The surface this binder covers is built around a strand of the target running from Glu75 to Phe82, flanked by helix residues Asp54 to Lys61 on one side and Asn85 and Lys97 on the other. It is strongly acidic (Asp43, Asp45, Asp54, Glu75, Asp77, Glu81), with greasy patches at Leu57, Val78, Ala79 and Trp80. The target is a putative nucleotidyltransferase from Thermococci, perhaps just one domain of it.

Target sequence: MLNDIIKCIKNKIEKNEKLKDELYSLVLYGSAVRGDFIKGVSDLDFFAVVKTEDKILPSLKEILEKCTKDIDAVEVDVAWEFLKNLDGLFNKGVPFKFLTVYQEDFIKNHVVIYGRI

The binder is a nanobody, numbered here straight along its chain. In the starting model, Arg27 and Arg28 in CDR1 face the target's acids, while the long CDR3 runs beside the strand and reaches the helix.

Starting binder: QVQLVETGGGLVQAGGSLRLSCAASGRRSSRYTMAWFRQAPGTEREFVALILSDGGTYYADSVKGRFVISRDNDKNMAYLQMNSLKSEDTAIYYCGATNNFFGDVVDRESSYLYWGQGTQVTVSS

Backbone model:
């Protein structure tokens, strides 16, 4: 269930001081959020915004894999970007260029797991 | 999961050439930045070259003009053609992949989330 995955991820992030310090936000999007998720066929799609240190990315990926192992996803994908690279590309309060390029679906269908958009 | 497997390493005389290959699995591999890093004994893993999903390339200064990175998205392959090899090119070469949102130049090891096992390149004089 999606809520159990979100709780697992939140708890493990809160117990990792480097992640709490450097992870600005983590968002779940795609078929899992839209209700189109098909076990054994669909991917899990995460987007991570990192403040300054990409060295937290391997630890984040391990948490995501551990918390999602029972959902039977084909791939767990982690797209990521530095916060400062999003700052100059925001459009009308939307913090991510990804949102404006990938449009309506992401804006309407996302769950903020950690931090804020 | 994306899995990466390097091939093509070996022993070569200085001035010679080798071509490394990186086979990527997973249906998202064509979106990823692919890169080669290398590590000699007692050193940190060093950036060599990267190729963006749109085909843009970037090289470390130490290999510019001698190495050429390329990719074949239909085959899910990245290649590193290494020419005019020097003894200082001796290292384990690793293929890395990452899904950076803007697809910008990312030449730091910690930015790469998927790695191969490495392939040894030894350049004898």
């Amino acid at each position: 269930m999606l809520n159990d995955i979100i709780k697992c991820i939140k708890n493990k992030i809160e117990k990792n001081e480097k992640l709490k310090d450097e992870l600005y936000s983590l968002v779940l999007y795609g078929s899992a959020v839209r209700g189109d998720f098909i076990k054994g066929v669909s991917d899990l799609d995460f987007f991570a915004v990192v403040k300054t240190e990409d060295k937290i990315l391997p630890s984040l990926k391990e948490i995501l894999e551990k918390c999602t192992k029972d959902i039977d996803a084909v791939e767990v994908d982690v797209a990521w970007e530095f916060l400062k690279n999003l700052d100059g590309l925001f459009n009308k309060g939307v913090p991510f260029k990804f949102l404006t390029v990938y449009q309506e679906d992401f804006i309407k269908n996302h769950v903020v797991i950690y931090g804020r958009i | 999961q994306v899995q990466l497997v390097e091939t093509g390493g070996g022993l070569v005389q200085a001035g010679g050439s080798l071509r490394l290959s990186c086979a990527a699995s997973g249906r998202r591999s064509s979106r990823y930045t692919m890169a080669w890093f290398r590590q000699a004994p007692g050193t940190e893993r060093e950036f060599v070259a990267l190729i963006l999903s749109d085909g843009g390339t970037y090289y470390a200064d130490s290999v510019k003009g001698r190495f050429v990175i390329s990719r074949d998205n239909d085959k899910n392959m990245a290649y590193l053609q290494m020419n005019s090899l020097k003894s200082e090119d001796t290292a384990i070469y690793y293929c890395g992949a990452t899904n950076n949102f803007f697809g910008d130049v990312v030449d730091r090891e910690s930015s790469y989330l998927y790695w191969g096992q490495g392939t040894q390149v030894t350049v004898s004089s």

Every structure and every binding outcome below is a model's prediction, not a laboratory finding, and whether any of these designs really binds is unknown.

### Leu113Pro, late in CDR3

Would the Leu113Pro variant hurt the binder's grip on the target? In the starting design, our first parent, Leu113 rests its greasy side chain on the target's Leu57, Pro58 and Lys61.

Yes, it is predicted to weaken binding by a wide margin, so the parent stays. The model gives no trustworthy placement for Pro113, which leaves no new contacts to read. Proline's smaller side chain probably covers less of the greasy patch.

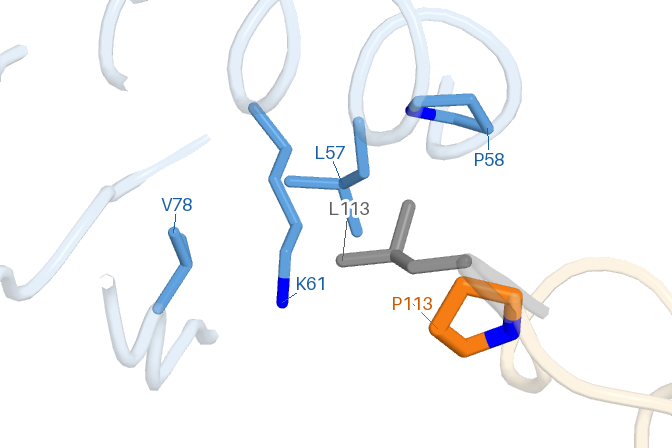
Leu113Pro beside the target's Leu57, Pro58, Lys61 and Val78, with the old side chain in gray, the new one in orange and target residues in blue. These views use one predicted model apiece and draw its polar contacts as dashes; some don't hold up in repeat predictions, and the text doesn't count them.

### Ser111Ala, facing Trp80

How does Ser111Ala look for binding? In the parent, Ser111 hydrogen-bonds to the target's Asp54 and packs against Trp80.

Promising: binding is predicted to improve, and this variant becomes the parent. Ala111 still touches Asp54 and Trp80, now without the hydrogen bond. Nearby, Ser110 gains contact with Pro58 and Phe101 with Leu99, while Arg27 loses a hydrogen bond to the backbone of Val41. A small nonpolar side chain may simply suit the broad face of Trp80 better than a hydroxyl does.

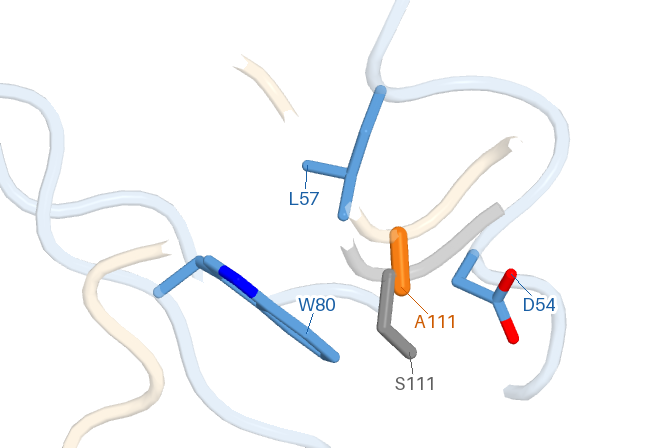
Ser111Ala beside the target's Asp54, Leu57 and Trp80.

### Leu113Asn, late in CDR3

Classify the effect of Leu113Asn on interface affinity: enhancing, neutral, or detrimental? In the new parent, Leu113 packs on the target's Leu57, Lys61 and Val78.

Detrimental, according to the model, and strongly so; the parent is unchanged. Again the new side chain has no dependable placement. Asparagine is close to leucine in size but polar, so it is likely a poor match for Leu57 and Val78.

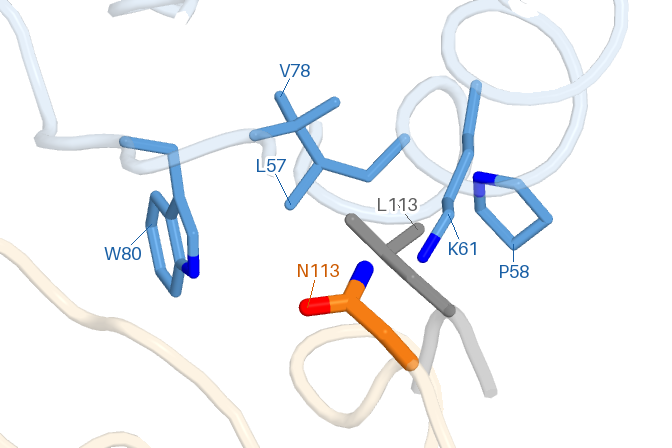
Leu113Asn beside the target's Leu57, Pro58, Lys61, Val78 and Trp80.

### Arg108Thr, facing Asp54

Does Arg108Thr compromise recognition of the target? Arg108, in CDR3, forms a salt bridge with the target's Asp54.

No, predicted recognition is essentially unaffected, and the edit is not carried forward. Thr108 swaps the salt bridge for a hydrogen bond to the same aspartate. Farther off, Arg27 regains its bond to the backbone of Val41 but loses one from its own backbone to Glu75. The new polar contact perhaps makes up for the missing charge.

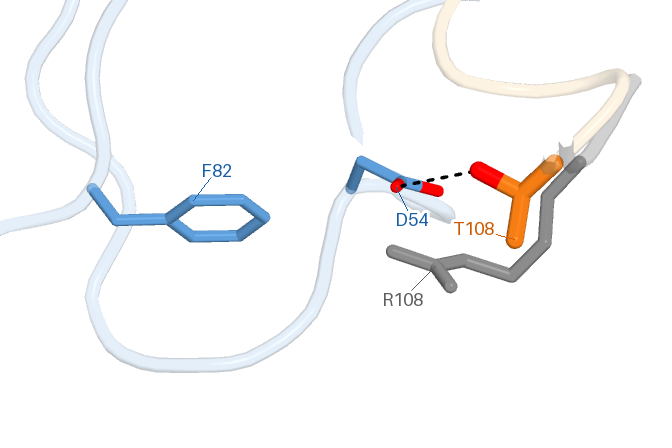
Arg108Thr beside the target's Asp54 and Phe82.

### Ser53Leu, in CDR2

Would the Ser53Leu variant hurt the binder's grip on the target? Ser53 has no steady contact with the target in the parent.

No, binding is expected to hold steady, and the parent stays. Leu53 finds no steady contact either. Other contacts shift: Arg27 gains some with Glu75 and the backbone of Val41, while Arg28 loses its salt bridge with Asp77 and Val106 its packing on Trp80. A side chain that doesn't reach the target probably has little direct say in binding.

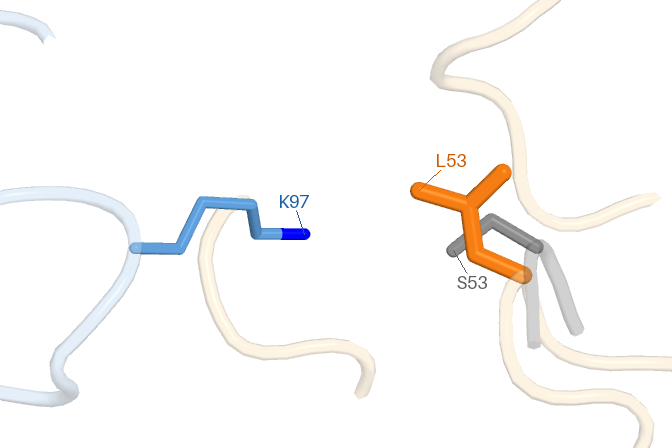
Ser53Leu, with the target's Lys97 shown nearby.

### Ser110Ile, at the helix edge

How does Ser110Ile look for binding? Ser110, in CDR3, hydrogen-bonds to the target's Asp54 and nestles against Lys55 and Pro58.

Poor; binding is predicted to deteriorate badly, and the parent is kept. The model cannot place Ile110 with confidence. Isoleucine is bulkier than serine and its side chain cannot hydrogen-bond, so it likely sits badly beside a charged aspartate.

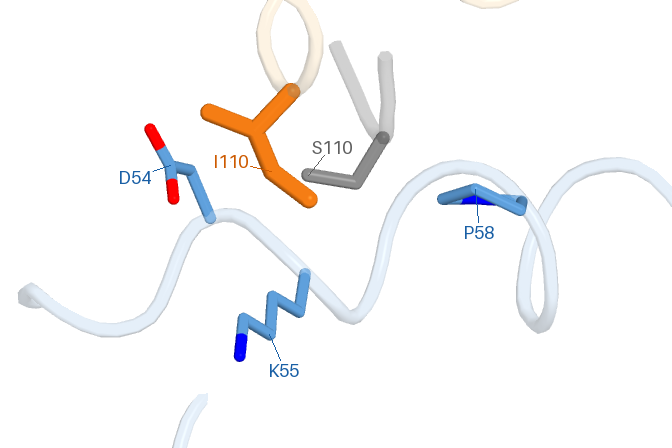
Ser110Ile beside the target's Asp54, Lys55 and Pro58.

### Phe101Pro, along the strand

Classify the effect of Phe101Pro on interface affinity: enhancing, neutral, or detrimental? Phe101, in CDR3, packs on the target's Phe47, Glu81 and Leu99, and pairs backbone to backbone with Trp80.

Enhancing, by the model's estimate, and the variant becomes the parent. Pro101 packs on Ala79 and Phe98 instead, and the backbone pairing disappears. Asp104 gains contact with Phe82, while Val106 loses Trp80. On balance the contacts look thinner, so they don't explain the gain.

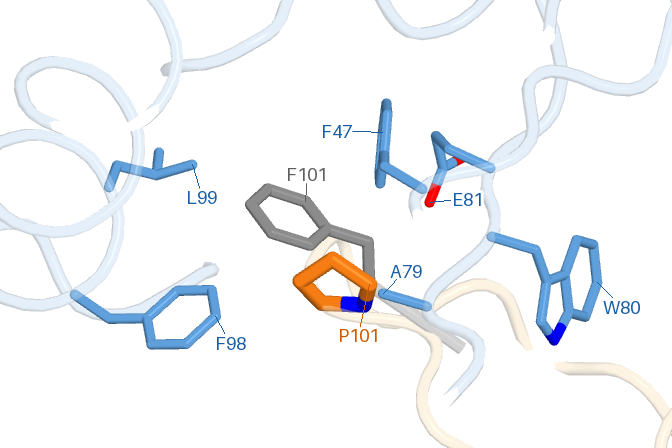
Phe101Pro beside the target's Phe47, Ala79, Trp80, Glu81, Phe98 and Leu99.

### Phe102Ile, next along the loop

Does Phe102Ile compromise recognition of the target? In the parent, Phe102 hydrogen-bonds through its backbone to the target's Glu81, and its ring packs on Asn85 and Leu89.

No, recognition is predicted to be about the same, and the parent stays. Ile102 packs on Glu81 and Asn85, without the backbone bond or the touch on Leu89. Isoleucine may keep enough nonpolar bulk here to stand in for the ring.

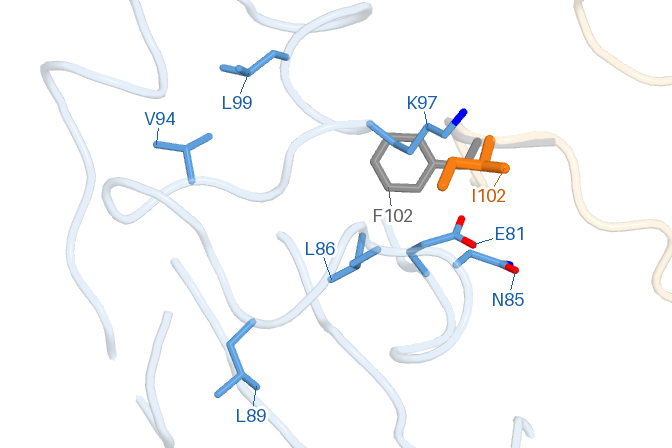
Phe102Ile beside the target's Glu81, Asn85, Leu86, Leu89, Val94, Lys97 and Leu99.

### Pro101Phe/Asp104Thr/Val106Leu, across CDR3

Would the Pro101Phe/Asp104Thr/Val106Leu variant hurt the binder's grip on the target? The first edit restores the original phenylalanine where Pro101 packs on the target's Ala79 and Phe98. Asp104 sits uneasily near the like-charged Glu81, but packs on Phe82 and hydrogen-bonds to Asn85. Val106 only grazes Asp54, Trp80 and Phe82.

Yes, the model expects much weaker binding, and the parent stands. Phe101 keeps the same two neighbors and Leu106 settles on Trp80, but Thr104 merely skims Glu81 and Asn85. The lost hydrogen bond to Asn85 may contribute, though the three edits can't be separated.

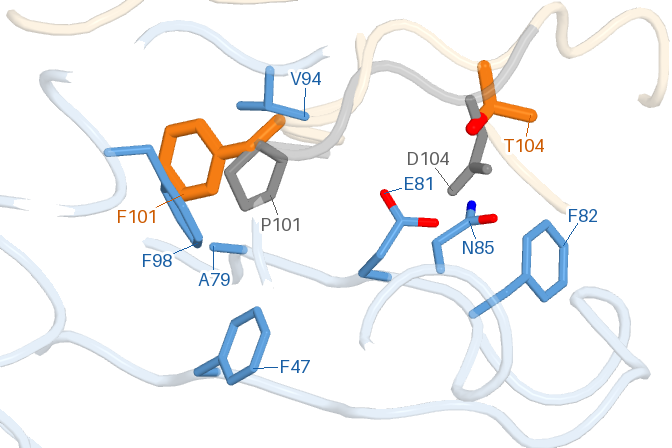
Pro101Phe and Asp104Thr beside the target's Phe47, Ala79, Glu81, Phe82, Asn85, Val94 and Phe98.

### Ser29Phe/Asp107Thr/Arg108Thr, in CDR1 and CDR3

How does Ser29Phe/Asp107Thr/Arg108Thr look for binding? Neither Ser29, in CDR1, nor Asp107, in CDR3, has a steady contact with the target. Arg108 packs on Asp54 and forms a salt bridge with it.

Promising: predicted binding improves, and all three edits pass into the new parent. Phe29 and Thr107 still make no steady contact, while Thr108 hydrogen-bonds to Asp54. Gln1 loses its backbone pairing with Val74, and Arg27 its backbone bond to Glu75. Nothing in these contacts accounts for the gain. Arg108Thr alone was neutral in an earlier parent, so the source remains open.

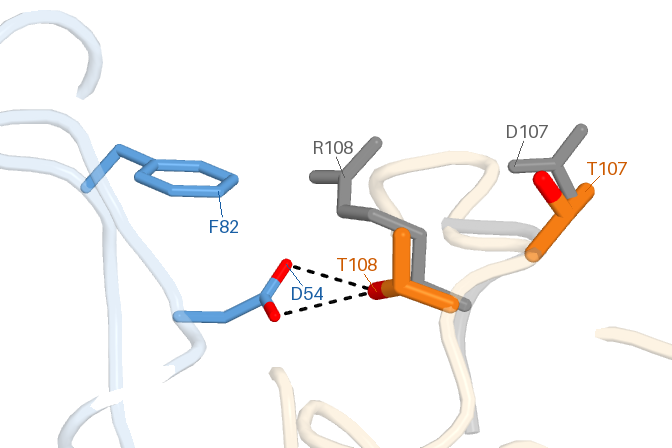
Arg108Thr and Asp107Thr beside the target's Asp54 and Phe82.

### Arg27Phe/Ser110Val/Tyr114Val, in CDR1 and CDR3

Classify the effect of Arg27Phe/Ser110Val/Tyr114Val on interface affinity: enhancing, neutral, or detrimental? Arg27 forms a salt bridge with the target's Asp43. Ser110 hydrogen-bonds to Asp54 and packs on Lys55 and Pro58. Tyr114 packs on Lys61 and hydrogen-bonds to Asp77 and to the backbone of Val78.

Detrimental, and the predicted loss is large; the parent holds. Phe27 just brushes Glu75, Val110 packs on Asp54 and Lys55, and Val114 scarcely meets Lys61. Nonpolar side chains have replaced three polar partners of an acidic surface, a likely cause, though each edit's share is unknown.

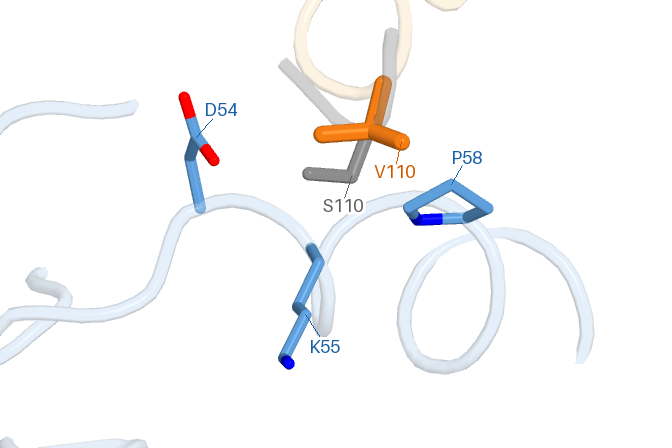
Ser110Val beside the target's Asp54, Lys55 and Pro58.

### Gly26Glu/Asn99Tyr/Tyr114Phe, in CDR1 and CDR3

Does Gly26Glu/Asn99Tyr/Tyr114Phe compromise recognition of the target? Gly26 lightly touches the target's Glu75. Asn99 hydrogen-bonds to Asp77, packs on Ala79 and pairs backbone to backbone with Trp80. Tyr114 has the same contacts as before.

Yes, recognition is predicted to be compromised, and the parent stays. Tyr99 keeps the backbone pairing and packs on Val78 and Ala79, and Phe114 packs on Lys61 and Glu75. Both lose their hydrogen bonds to Asp77, which may matter more than the added packing, although the edits came together.

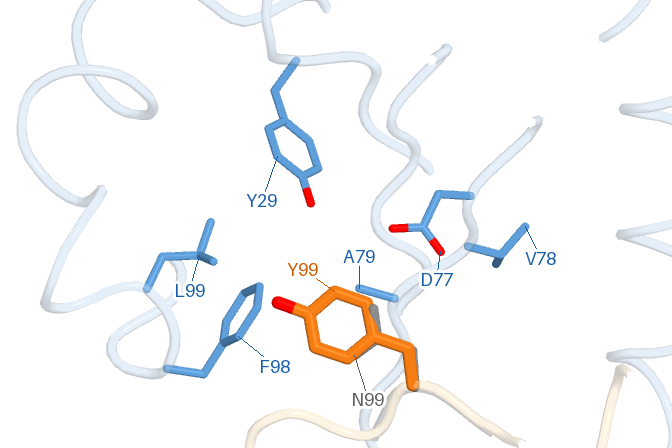
Asn99Tyr beside the target's Tyr29, Asp77, Val78, Ala79, Phe98 and Leu99.

### Asp104Tyr, near Glu81

Would the Asp104Tyr variant hurt the binder's grip on the target? In the parent, Asp104 still sits close to the like-charged Glu81, packs on Phe82 and hydrogen-bonds to Asn85.

Yes, predicted binding is far weaker, and the parent is retained. Tyr104 packs on Asn85 but loses the hydrogen bond and the contact with Phe82. Tyrosine is much larger than aspartate, so it may crowd this spot, even with the like charge gone.

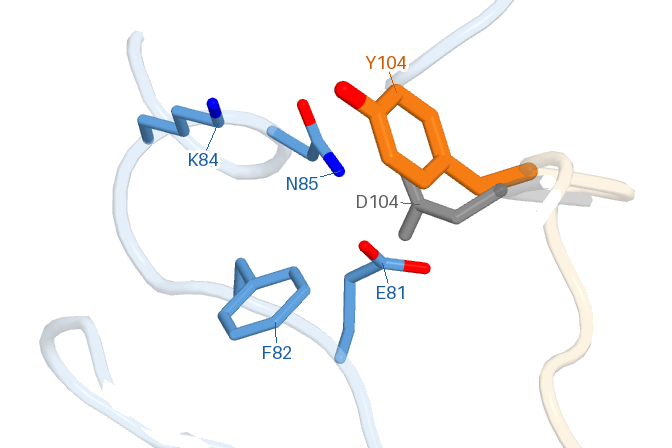
Asp104Tyr beside the target's Glu81, Phe82, Lys84 and Asn85.

### Arg28Ser/Phe102Val/Thr108Arg, in CDR1 and CDR3

How does Arg28Ser/Phe102Val/Thr108Arg look for binding? Arg28 forms salt bridges with the target's Asp43, Asp45 and Glu75, and packs on Asp43 and Asp77. Phe102 bonds through its backbone to Glu81 and packs on Asn85. Thr108 hydrogen-bonds to Asp54.

Poor; the model has binding deteriorate sharply, and the parent stays. Ser28 only brushes Glu75. Val102 packs on Glu81, Asn85, Leu89 and Phe98, and Arg108 regains the salt bridge with Asp54. Losing Arg28's positive charge amid so many acids is the plainest suspect, but this variant doesn't isolate it.

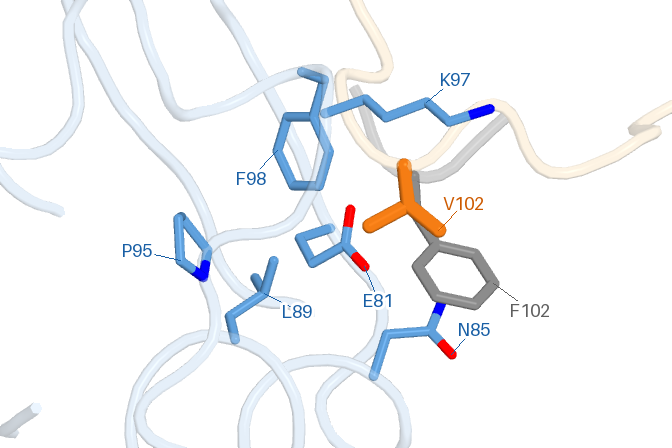
Phe102Val beside the target's Glu81, Asn85, Leu89, Pro95, Lys97 and Phe98.

### Thr98Ile, at the start of CDR3

Classify the effect of Thr98Ile on interface affinity: enhancing, neutral, or detrimental? Thr98 hydrogen-bonds to the target's Trp80.

Detrimental, with a large predicted loss, so the edit is dropped. Ile98 packs on Trp80 instead. Asn100 loses its packing there and Asp104 its touch on Phe82, while Pro101 and Phe102 pick up new neighbors. The missing hydrogen bond is a probable reason, since isoleucine can still offer bulk but not that bond.

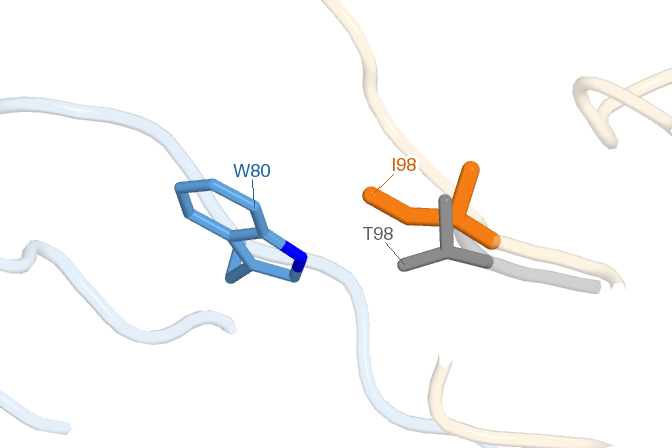
Thr98Ile beside the target's Trp80.

### The design left standing

The best design is the last parent, which carries Ser29Phe, Phe101Pro, Asp107Thr, Arg108Thr and Ser111Ala. It is predicted to bind far better than the starting design, through a confidently modelled interface.

Final binder: QVQLVETGGGLVQAGGSLRLSCAASGRRFSRYTMAWFRQAPGTEREFVALILSDGGTYYADSVKGRFVISRDNDKNMAYLQMNSLKSEDTAIYYCGATNNPFGDVVTTESAYLYWGQGTQVTVSS

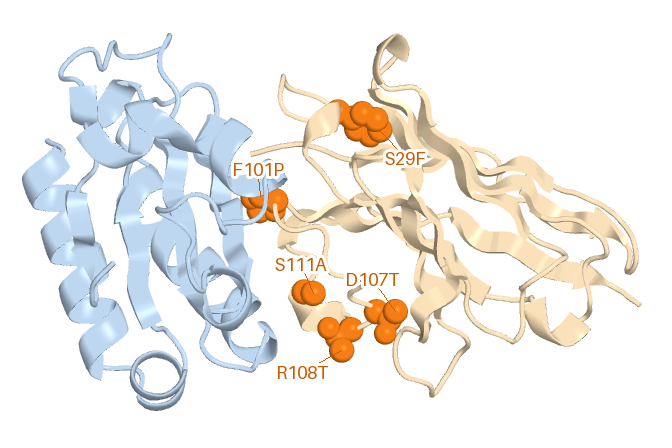
The whole final complex, with the target in pale blue, the binder in pale orange and the side chains that differ from the start as orange spheres.

### What this target wants from a binder

The predictions favor a greasy side chain at 113, where leucine covers Leu57, Lys61 and Val78 and both proline and asparagine fare far worse. They favor small, polar serine at 110, beside Asp54: isoleucine alone is costly, and valine appears in a losing combination. At 111, small nonpolar alanine does better than serine.

Along the strand, threonine at 98 is worth keeping for its hydrogen bond to Trp80, and aspartate at 104 for its bond to Asn85, despite nearby Glu81. Proline is favored at 101, for reasons the contacts don't show. Position 102 tolerates isoleucine; valine there was tested only in company.

Against the acidic patch, the models lean on arginine at 27 and 28, and on the hydrogen bonds of Asn99 and Tyr114 to Asp77. Replacing these side chains coincided with losses, but always alongside other edits. At 108, arginine and threonine look interchangeable when swapped alone. What to avoid, on these predictions, is bulk at 104 or 110, and giving up hydrogen bonds for greasy contact at 98 or 110.